A phenylalanine sits among the helical residues of this site, with leucines and an alanine for company and charged side chains around them. The site belongs to the large ribosomal subunit protein mL49 from Tuber, possibly represented here by a single domain, and the binder is a 118-residue nanobody. All structures and binding outcomes below are predictions, with no experimental measurement behind them.

Target sequence: MLPTTNCYIVQRKIEPLPYFVHRTENNNFPVYQEYKAGGNKLQTRIRRVEGNLQFLRDQIESALRMEKGQVKISSLAGHVIVKGRRRDEIVRFLSDLGF

Starting nanobody: QVQLQESGGGLVQAGGSLRLSCAASGTNLYLYNAGWYRQAPGKEREFVATILFVGRTEYADSVKGRFTISRDNAKNTVYLQMNSLKPEDTAVYYCAVESILRPGETYWGQGTQVTVSS

Predicted complex (target, then binder):
């Protein structure tokens, strides 16, 4: 499936991924900055993830050069949770991958 | 097949400047974290600079303020601008990239010699 605005954006071929991140009904990335009690628990949540969440977690750890344990999966909700204020970086990451 | 080709090395006097280039083929470099490493004779390879997929740059303390890493995605090339060179910067410089699409997948260039004379 070619989810591009121009019929042939073939110069930016993206290999198939074992997950998909669905945009919201308003065509926005489902990436939310959250503030938890204690002040040290700023985190960024990626919602609407289908498929292999572990793969997405590993990609984000690499792309943002985060230490292990700083990106977590909420298995019940199907979310990926990233330590810190990372919304802009994560949105850029998803956009550059073609979501 | 991903290939990296470094260029821009050579002999330069202390205080001089060089610009290294790392041109990639077989992939789109913007889908990678990219970096420069160097190895002097008899020493272990050491980190110099990196430019992450998300745009953030990081530098070794020994080069901070003197070296600048950058990326031109249209030319599929990563650069290392080296200013105020010192004899201690003499080494073979290697370009390396780490895949965002396939975490853990890393490619290395063959290296370019930089020699800084006093």
């Amino acid at each position: 499936m070619l989810p591009t605005t121009n019929c042939y954006i073939v110069q930016r071929k993206i290999e198939p991924l074992p997950y998909f991140v669905h945009r919201t009904e308003n065509n926005n990335f489902p990436v939310y900055q959250e503030y938890k009690a204690g002040g040290n628990k700023l985190q960024t949540r990626i919602r609407r993830v289908e498929g292999n969440l572990q793969f997405l977690r590993d990609q984000i750890e690499s792309a943002l050069r985060m230490e292990k344990g700083q990106v977590k999966i909420s298995s019940l909700a199907g979310h990926v949770i990233v330590k810190g204020r990372r919304r802009d970086e994560i949105v850029r990451f998803l956009s550059d991958l073609g979501f | 097949q991903v290939q990296l080709q470094e260029s821009g090395g050579g002999l330069v006097q202390a205080g001089g400047s060089l610009r290294l280039s790392c041109a990639a083929s077989g992939t789109n470099l913007y889908l990678y974290n990219a970096g420069w490493y160097r190895q002097a004779p008899g020493k272990e390879r050491e980190f110099v600079a990196t430019i992450l997929f998300v745009g953030r740059t990081e530098y070794a303390d020994s080069v901070k303020g003197r070296f600048t890493i950058s990326r031109d995605n249209a030319k599929n090339t990563v650069y290392l601008q080296m200013n105020s060179l010192k004899p201690e910067d003499t080494a073979v410089y290697y370009c390396a990239v780490e895949s965002i699409l396939r975490p853990g997948e890393t490619y290395w260039g063959q290296g370019t010699q930089v020699t800084v004379s006093s």

Numbering is sequential along each chain rather than by an antibody scheme. The phenylalanine is the target's Phe93. Each candidate carries one swap and is compared with the reference, the best design up to that point.

## Proline at 55

Proline in place of the binder's Gly55 is predicted to make it stick to the target less tightly. This CDR2 glycine only grazes the target's Arg92, yet the candidate finds no reliable binding pose. Proline may forbid a backbone shape that glycine allows.

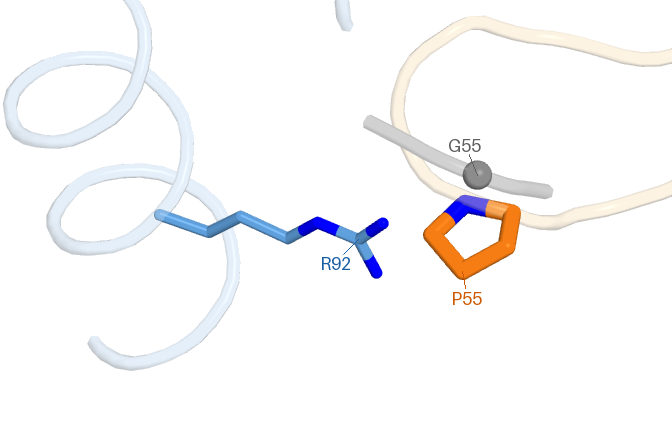
Proline in place of Gly55 is shown with the target's Arg92; close-ups draw the old side chain gray, the new one orange and target residues blue. Each close-up shows one of several predicted models, with close polar atoms joined by dashes; the text goes by what most predictions agree on, which may be fewer bonds.

## Lysine at 56

If the binder takes lysine in place of Arg56, its complex is expected to form less readily. The CDR2 arginine makes a salt bridge with the target's Glu89 and a hydrogen bond to the backbone of Leu64, despite the like charge of Arg86 nearby. Lysine keeps the charge but yields no dependable pose, suggesting that arginine's reach and branched tip matter.

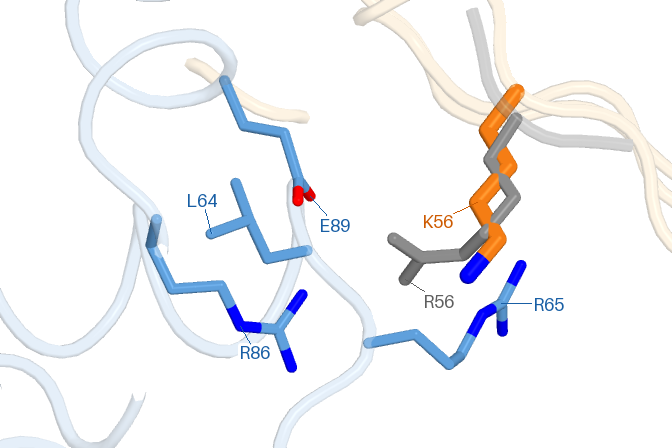
Lysine in place of Arg56, with the target's Leu64, Arg65, Arg86 and Glu89.

## Tyrosine at 99

For the candidate with tyrosine in place of Ser99, predicted affinity declines. The serine, in CDR3, just brushes the target's Ser62. With tyrosine the placement of the binder becomes uncertain, perhaps because the ring needs more room than the loop has.

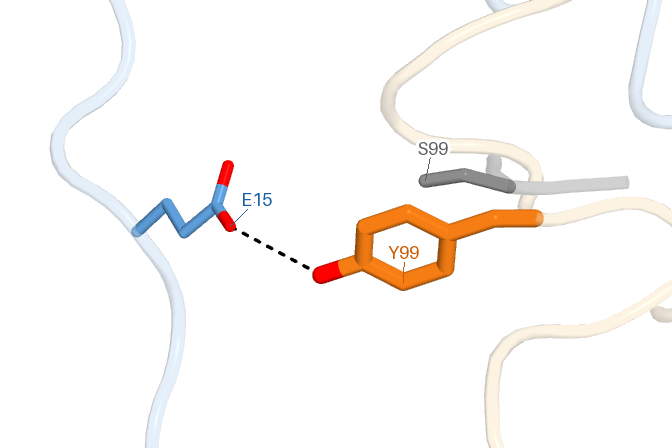
Tyrosine in place of Ser99, with the target's Glu15.

## Glutamine at 56

With glutamine in place of Arg56, the modelled binder appears to underperform the reference. Glutamine can donate hydrogen bonds but cannot form a salt bridge with the target's Glu89, and no convincing pose emerges. Neither charge nor polarity alone seems to replace arginine.

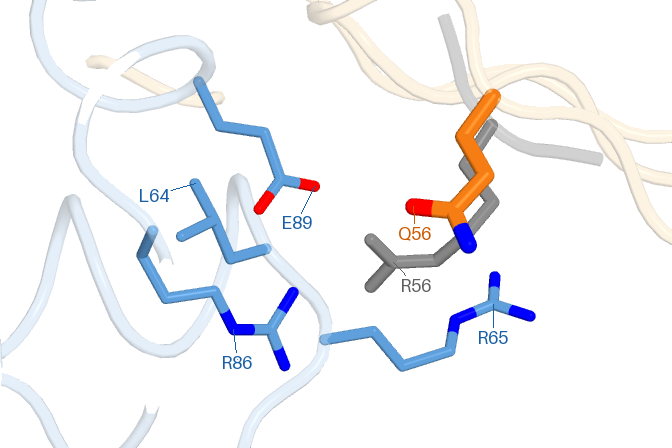
Glutamine in place of Arg56, with the target's Leu64, Arg65, Arg86 and Glu89.

## Glutamine at 30

Glutamine in place of Tyr30 is predicted to make the binder hold the target more tightly. The CDR1 tyrosine hydrogen-bonds to the target's Arg12 and rests against Asp96, whereas glutamine makes no lasting contact in this candidate. The binder's Phe53, however, now reaches the target's Leu97, so removing the ring may let CDR2 settle better. Gln30 is carried forward.

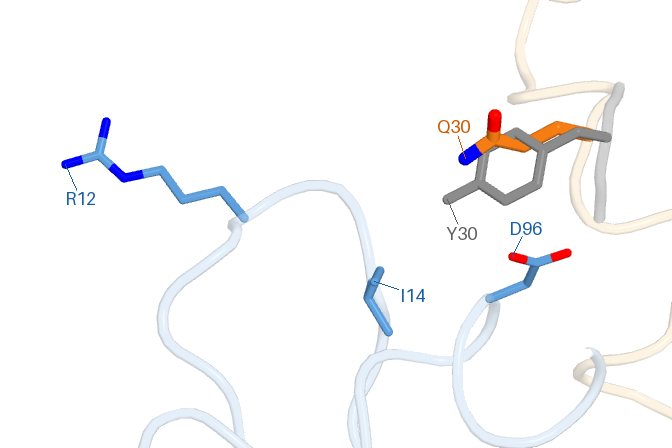
Glutamine in place of Tyr30, with the target's Arg12, Ile14 and Asp96.

## Phenylalanine at 52

If the binder takes phenylalanine in place of Leu52, its complex is expected to form far less readily. The CDR2 leucine lies against the target's Leu64 and Arg65. Phenylalanine is also hydrophobic, but no trustworthy pose results, possibly because its ring is too large.

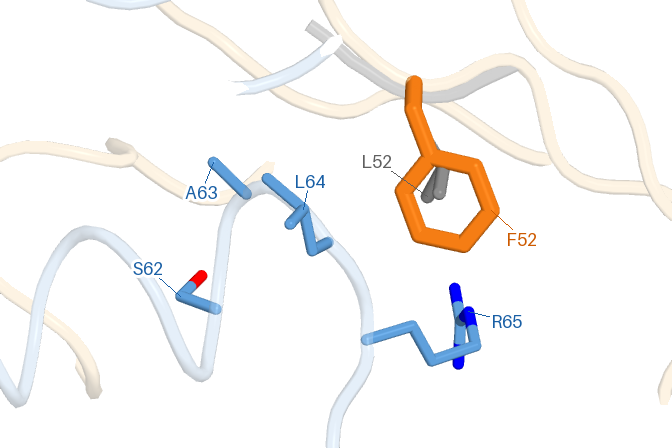
Phenylalanine in place of Leu52, laid onto the reference pose, with the target's Ser62, Ala63, Leu64 and Arg65.

## Isoleucine at 52

For the candidate with isoleucine in place of Leu52, computed affinity falls sharply. Isoleucine matches leucine in size but branches closer to the backbone, and the binder no longer settles reliably. The fit against the target's Leu64 and Arg65 seems to depend on shape as well as volume.

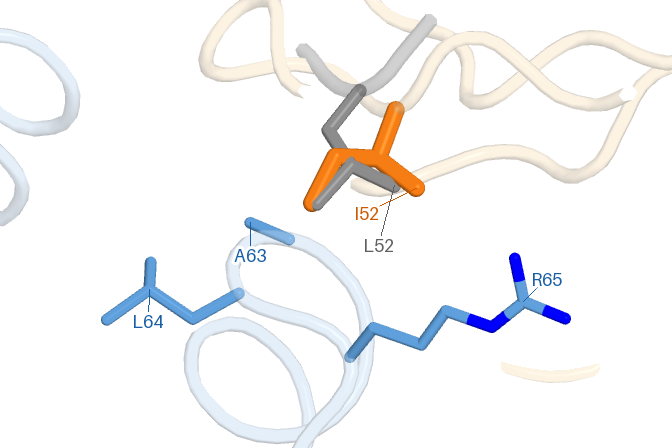
Isoleucine in place of Leu52, with the target's Ala63, Leu64 and Arg65.

## Aspartate at 52

With aspartate in place of Leu52, the binder is predicted to fall far short of the reference. A carboxylate could in principle pair with the target's Arg65, but no credible pose appears. It is probably a poor substitute for leucine's nonpolar surface against Leu64.

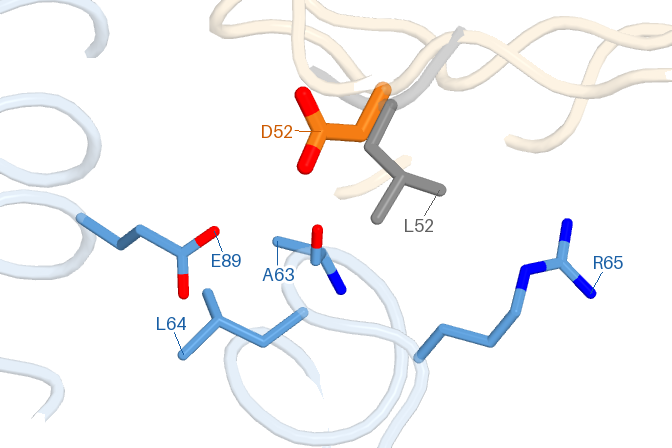
Aspartate in place of Leu52, laid onto the reference pose, with the target's Ala63, Leu64, Arg65 and Glu89.

## Glycine at 54

Glycine in place of Val54 makes the binder stick much less tightly in the prediction. This CDR2 valine touches the target's Leu64, Glu89 and Phe93, while its backbone hydrogen-bonds to Arg92. Glycine leaves the pose unresolved, plausibly because it both removes that packing and loosens the loop.

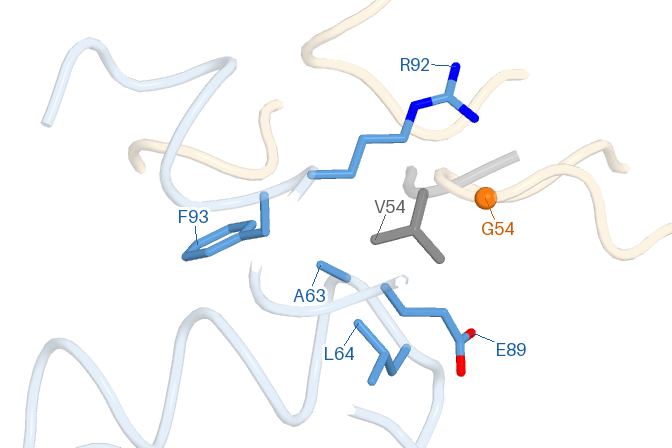
Glycine in place of Val54, with the target's Ala63, Leu64, Glu89, Arg92 and Phe93.

## Glycine at 53

If the binder takes glycine in place of Phe53, the modelled complex forms much less readily. The CDR2 ring covers the target's Ala63, Phe93, Asp96 and Leu97. Without it no reliable pose is found, as would be expected if it helps seat the loop.

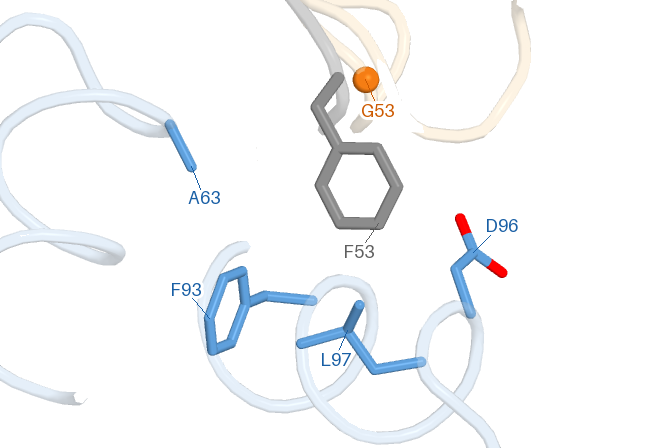
Glycine in place of Phe53, laid onto the reference pose, with the target's Ala63, Phe93, Asp96 and Leu97.

## Histidine at 53

For the candidate with histidine in place of Phe53, predicted affinity improves greatly. Histidine stays against the target's Phe93 and Asp96, gives up Ala63 and Leu97, and adds a backbone hydrogen bond to Arg92. A smaller, polar ring may better suit a spot bordered by both aromatic and acidic groups.

The surrounding contacts also change. The binder's Leu31 meets Asp96, its Val54 leans on Arg92, and its Asn33 moves a hydrogen bond from the target backbone at Ser62 to Ala63. Hydrogen bonds from the binder's Thr50 to Arg65 and from its Ile100 backbone to Gln59 disappear. His53 joins Gln30 in the reference.

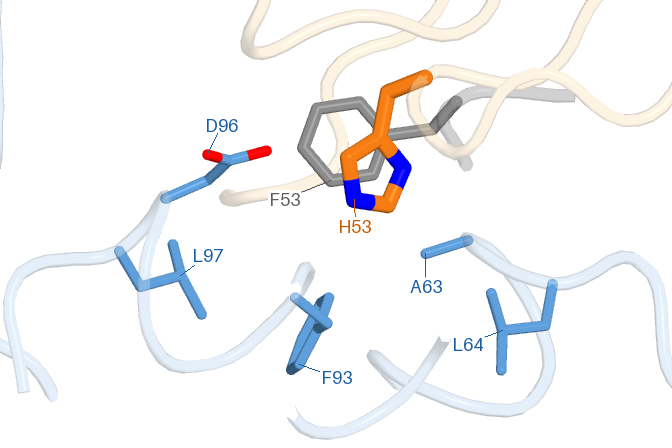
Histidine in place of Phe53, with the target's Ala63, Leu64, Phe93, Asp96 and Leu97.

## Asparagine at 50

With asparagine in place of Thr50, the binder is predicted to trail the reference. Either residue at this CDR2 position makes only glancing contact with the target's Arg65, so the contacts do not explain the decline.

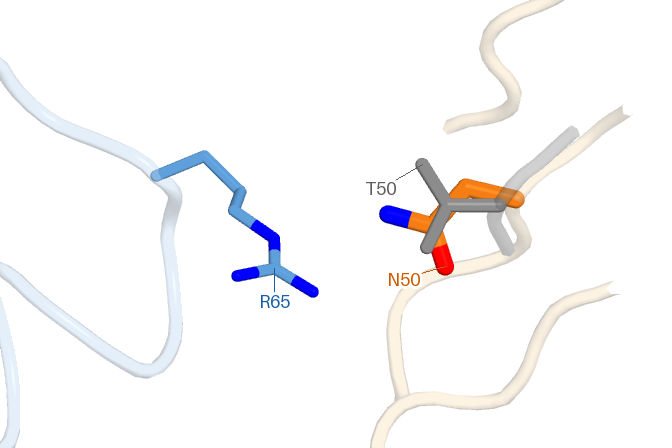
Asparagine in place of Thr50, with the target's Arg65.

## Tyrosine at 56

Tyrosine in place of Arg56 is expected to make the binder stick far less tightly. It keeps neither the salt bridge to the target's Glu89 nor the bond to the Leu64 backbone, and finds no stable partner. The pose shifts, and the binder's Leu31 leaves Asp96. A regained hydrogen bond from its Val54 backbone to Arg92 apparently cannot compensate.

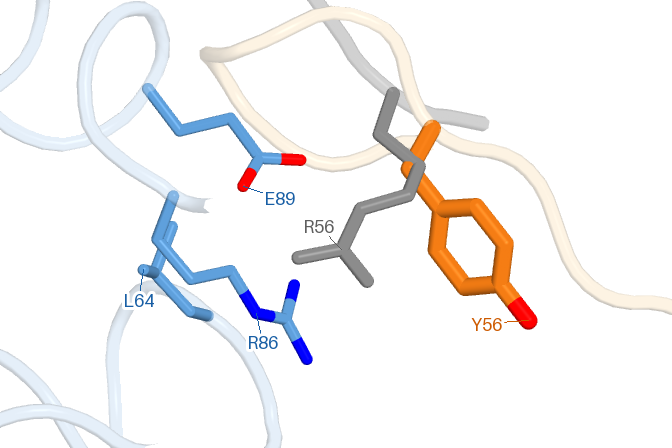
Tyrosine in place of Arg56, with the target's Leu64, Arg86 and Glu89.

## Valine at 101

If the binder takes valine in place of Leu101, its complex is predicted to form more readily. Both CDR3 residues hydrogen-bond through their backbone to the target's Gln59, but leucine touches Leu97 whereas valine lies against Glu15. The shorter side chain may fit better beside that target loop. Val101 is kept, along with Gln30 and His53.

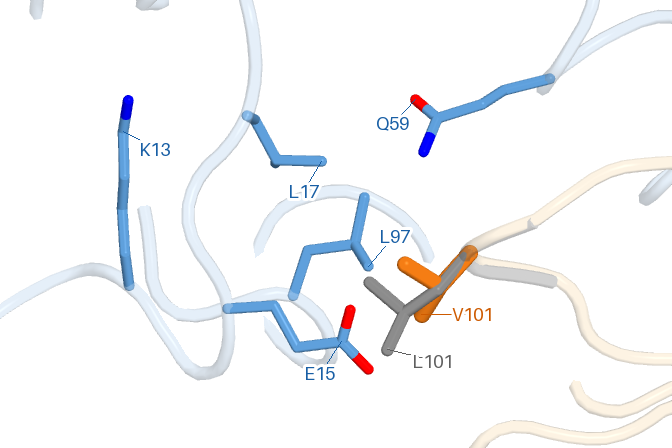
Valine in place of Leu101, with the target's Lys13, Glu15, Leu17, Gln59 and Leu97.

## Isoleucine at 53

For the candidate with isoleucine in place of His53, modelled affinity drops steeply. Histidine rests on the target's Phe93 and Asp96 with its backbone bonded to Arg92, while isoleucine gives no dependable pose. Considered with phenylalanine and glycine, this suggests a need for a flat ring rather than hydrophobic bulk alone.

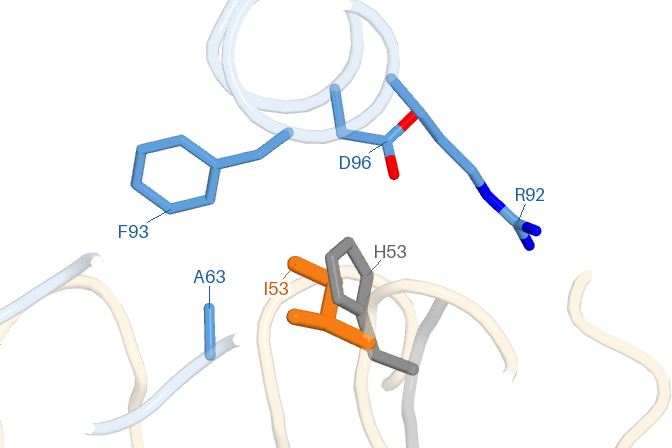
Isoleucine in place of His53, with the target's Ala63, Arg92, Phe93 and Asp96.

## Proline at 52

With proline in place of Leu52, the binder appears in the prediction to lag far behind the reference. Its placement is again uncertain. Proline probably cannot reproduce leucine's fit against the target's Leu64 and Arg65, and may also distort CDR2.

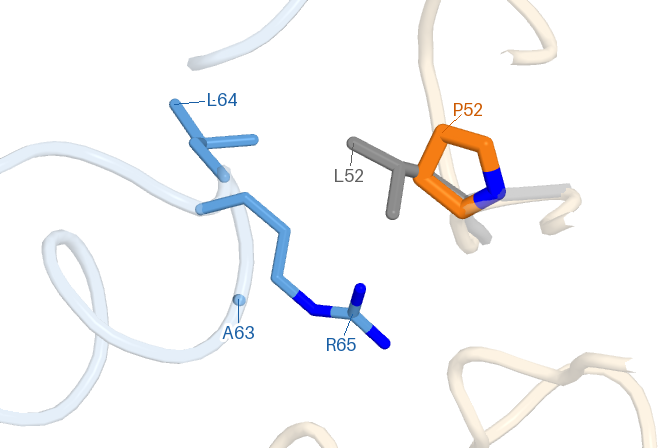
Proline in place of Leu52, laid onto the reference pose, with the target's Ala63, Leu64 and Arg65.

## Tyrosine at 56, with Val101

Tyrosine in place of Arg56, now on the reference containing Val101, is predicted to loosen the binder's hold. The links to the target's Glu89 and Leu64 vanish again, and tyrosine makes no persistent contact. The binder's Arg102 gains packing against Glu15. The penalty is milder than before, but arginine remains preferred.

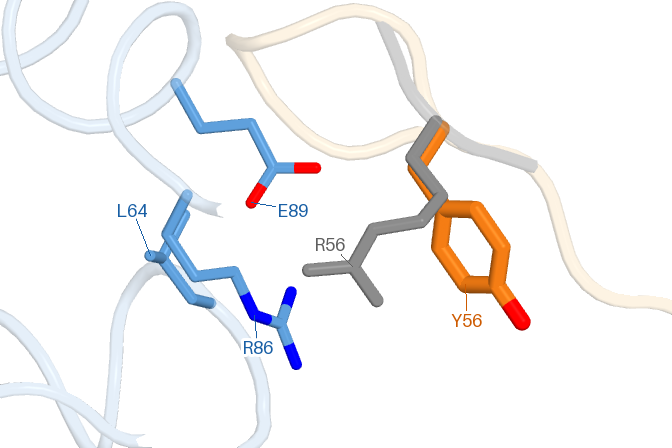
Tyrosine in place of Arg56, with the target's Leu64, Arg86 and Glu89.

## Histidine at 54

If the binder takes histidine in place of Val54, its complex is expected to form less readily. Histidine still touches the target's Glu89 and Arg92 and adds a hydrogen bond to Glu89, but loses valine's contact with Leu64. The backbone bonds from binder positions 53 and 54 to Arg92 both go. The binder's Gln30, which touches and hydrogen-bonds to Asp96 in this reference, lets go as well, though its Pro103 gains contact with Asp58. With glycine also disfavored, a compact nonpolar side chain seems the best fit.

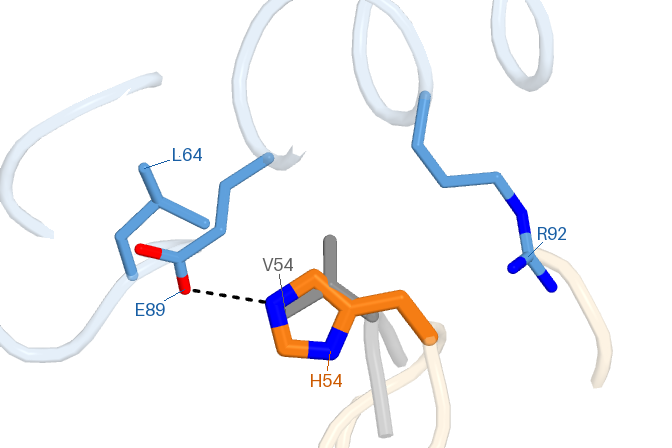
Histidine in place of Val54, with the target's Leu64, Glu89 and Arg92.

## What the target favors

The best design overall carries glutamine in place of Tyr30, histidine in place of Phe53 and valine in place of Leu101. It is predicted to bind far better than the starting nanobody, and its interface is modelled with confidence.

Final nanobody: QVQLQESGGGLVQAGGSLRLSCAASGTNLQLYNAGWYRQAPGKEREFVATILHVGRTEYADSVKGRFTISRDNAKNTVYLQMNSLKPEDTAVYYCAVESIVRPGETYWGQGTQVTVSS

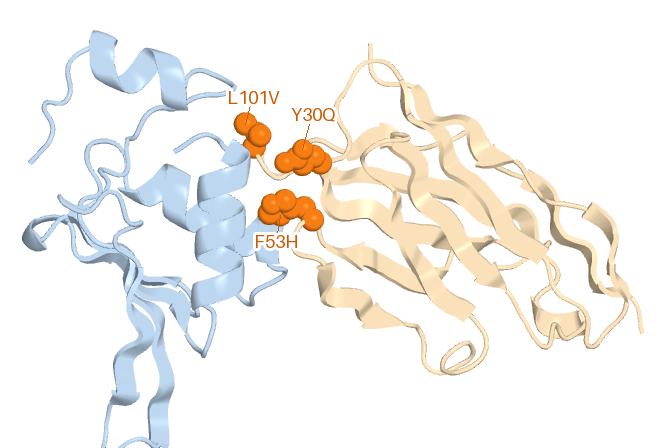
The whole final complex, with the target pale blue, the binder pale orange and the side chains that differ from the start as orange spheres.

The predictions favor an interface carried by CDR2. Binder position 52 needs leucine's shape against the target's Leu64 and Arg65. Position 53 prefers a ring, histidine above phenylalanine, against Phe93 and Asp96. Position 54 suits a compact valine beside Leu64, and the backbone at both 53 and 54 bonds to Arg92. Position 56 calls for arginine, spanning Glu89 and the Leu64 backbone.

In the flanking loops, the predictions favor smaller residues than the originals at binder positions 30 and 101: glutamine by the target's Asp96 and valine by Glu15. Further support, untested by swaps, comes from the binder's Ile100 against Phe93 and from salt bridges joining its Glu98 to Arg65 and its Arg102 to Glu15.

The swaps to avoid, on these predictions, are glycine at binder position 53 or 54, proline at 52 or 55, isoleucine at 53, histidine at 54, asparagine at 50 and tyrosine at 99. Every replacement tried for Leu52 or Arg56 is also disfavored, even ones as conservative as isoleucine and lysine.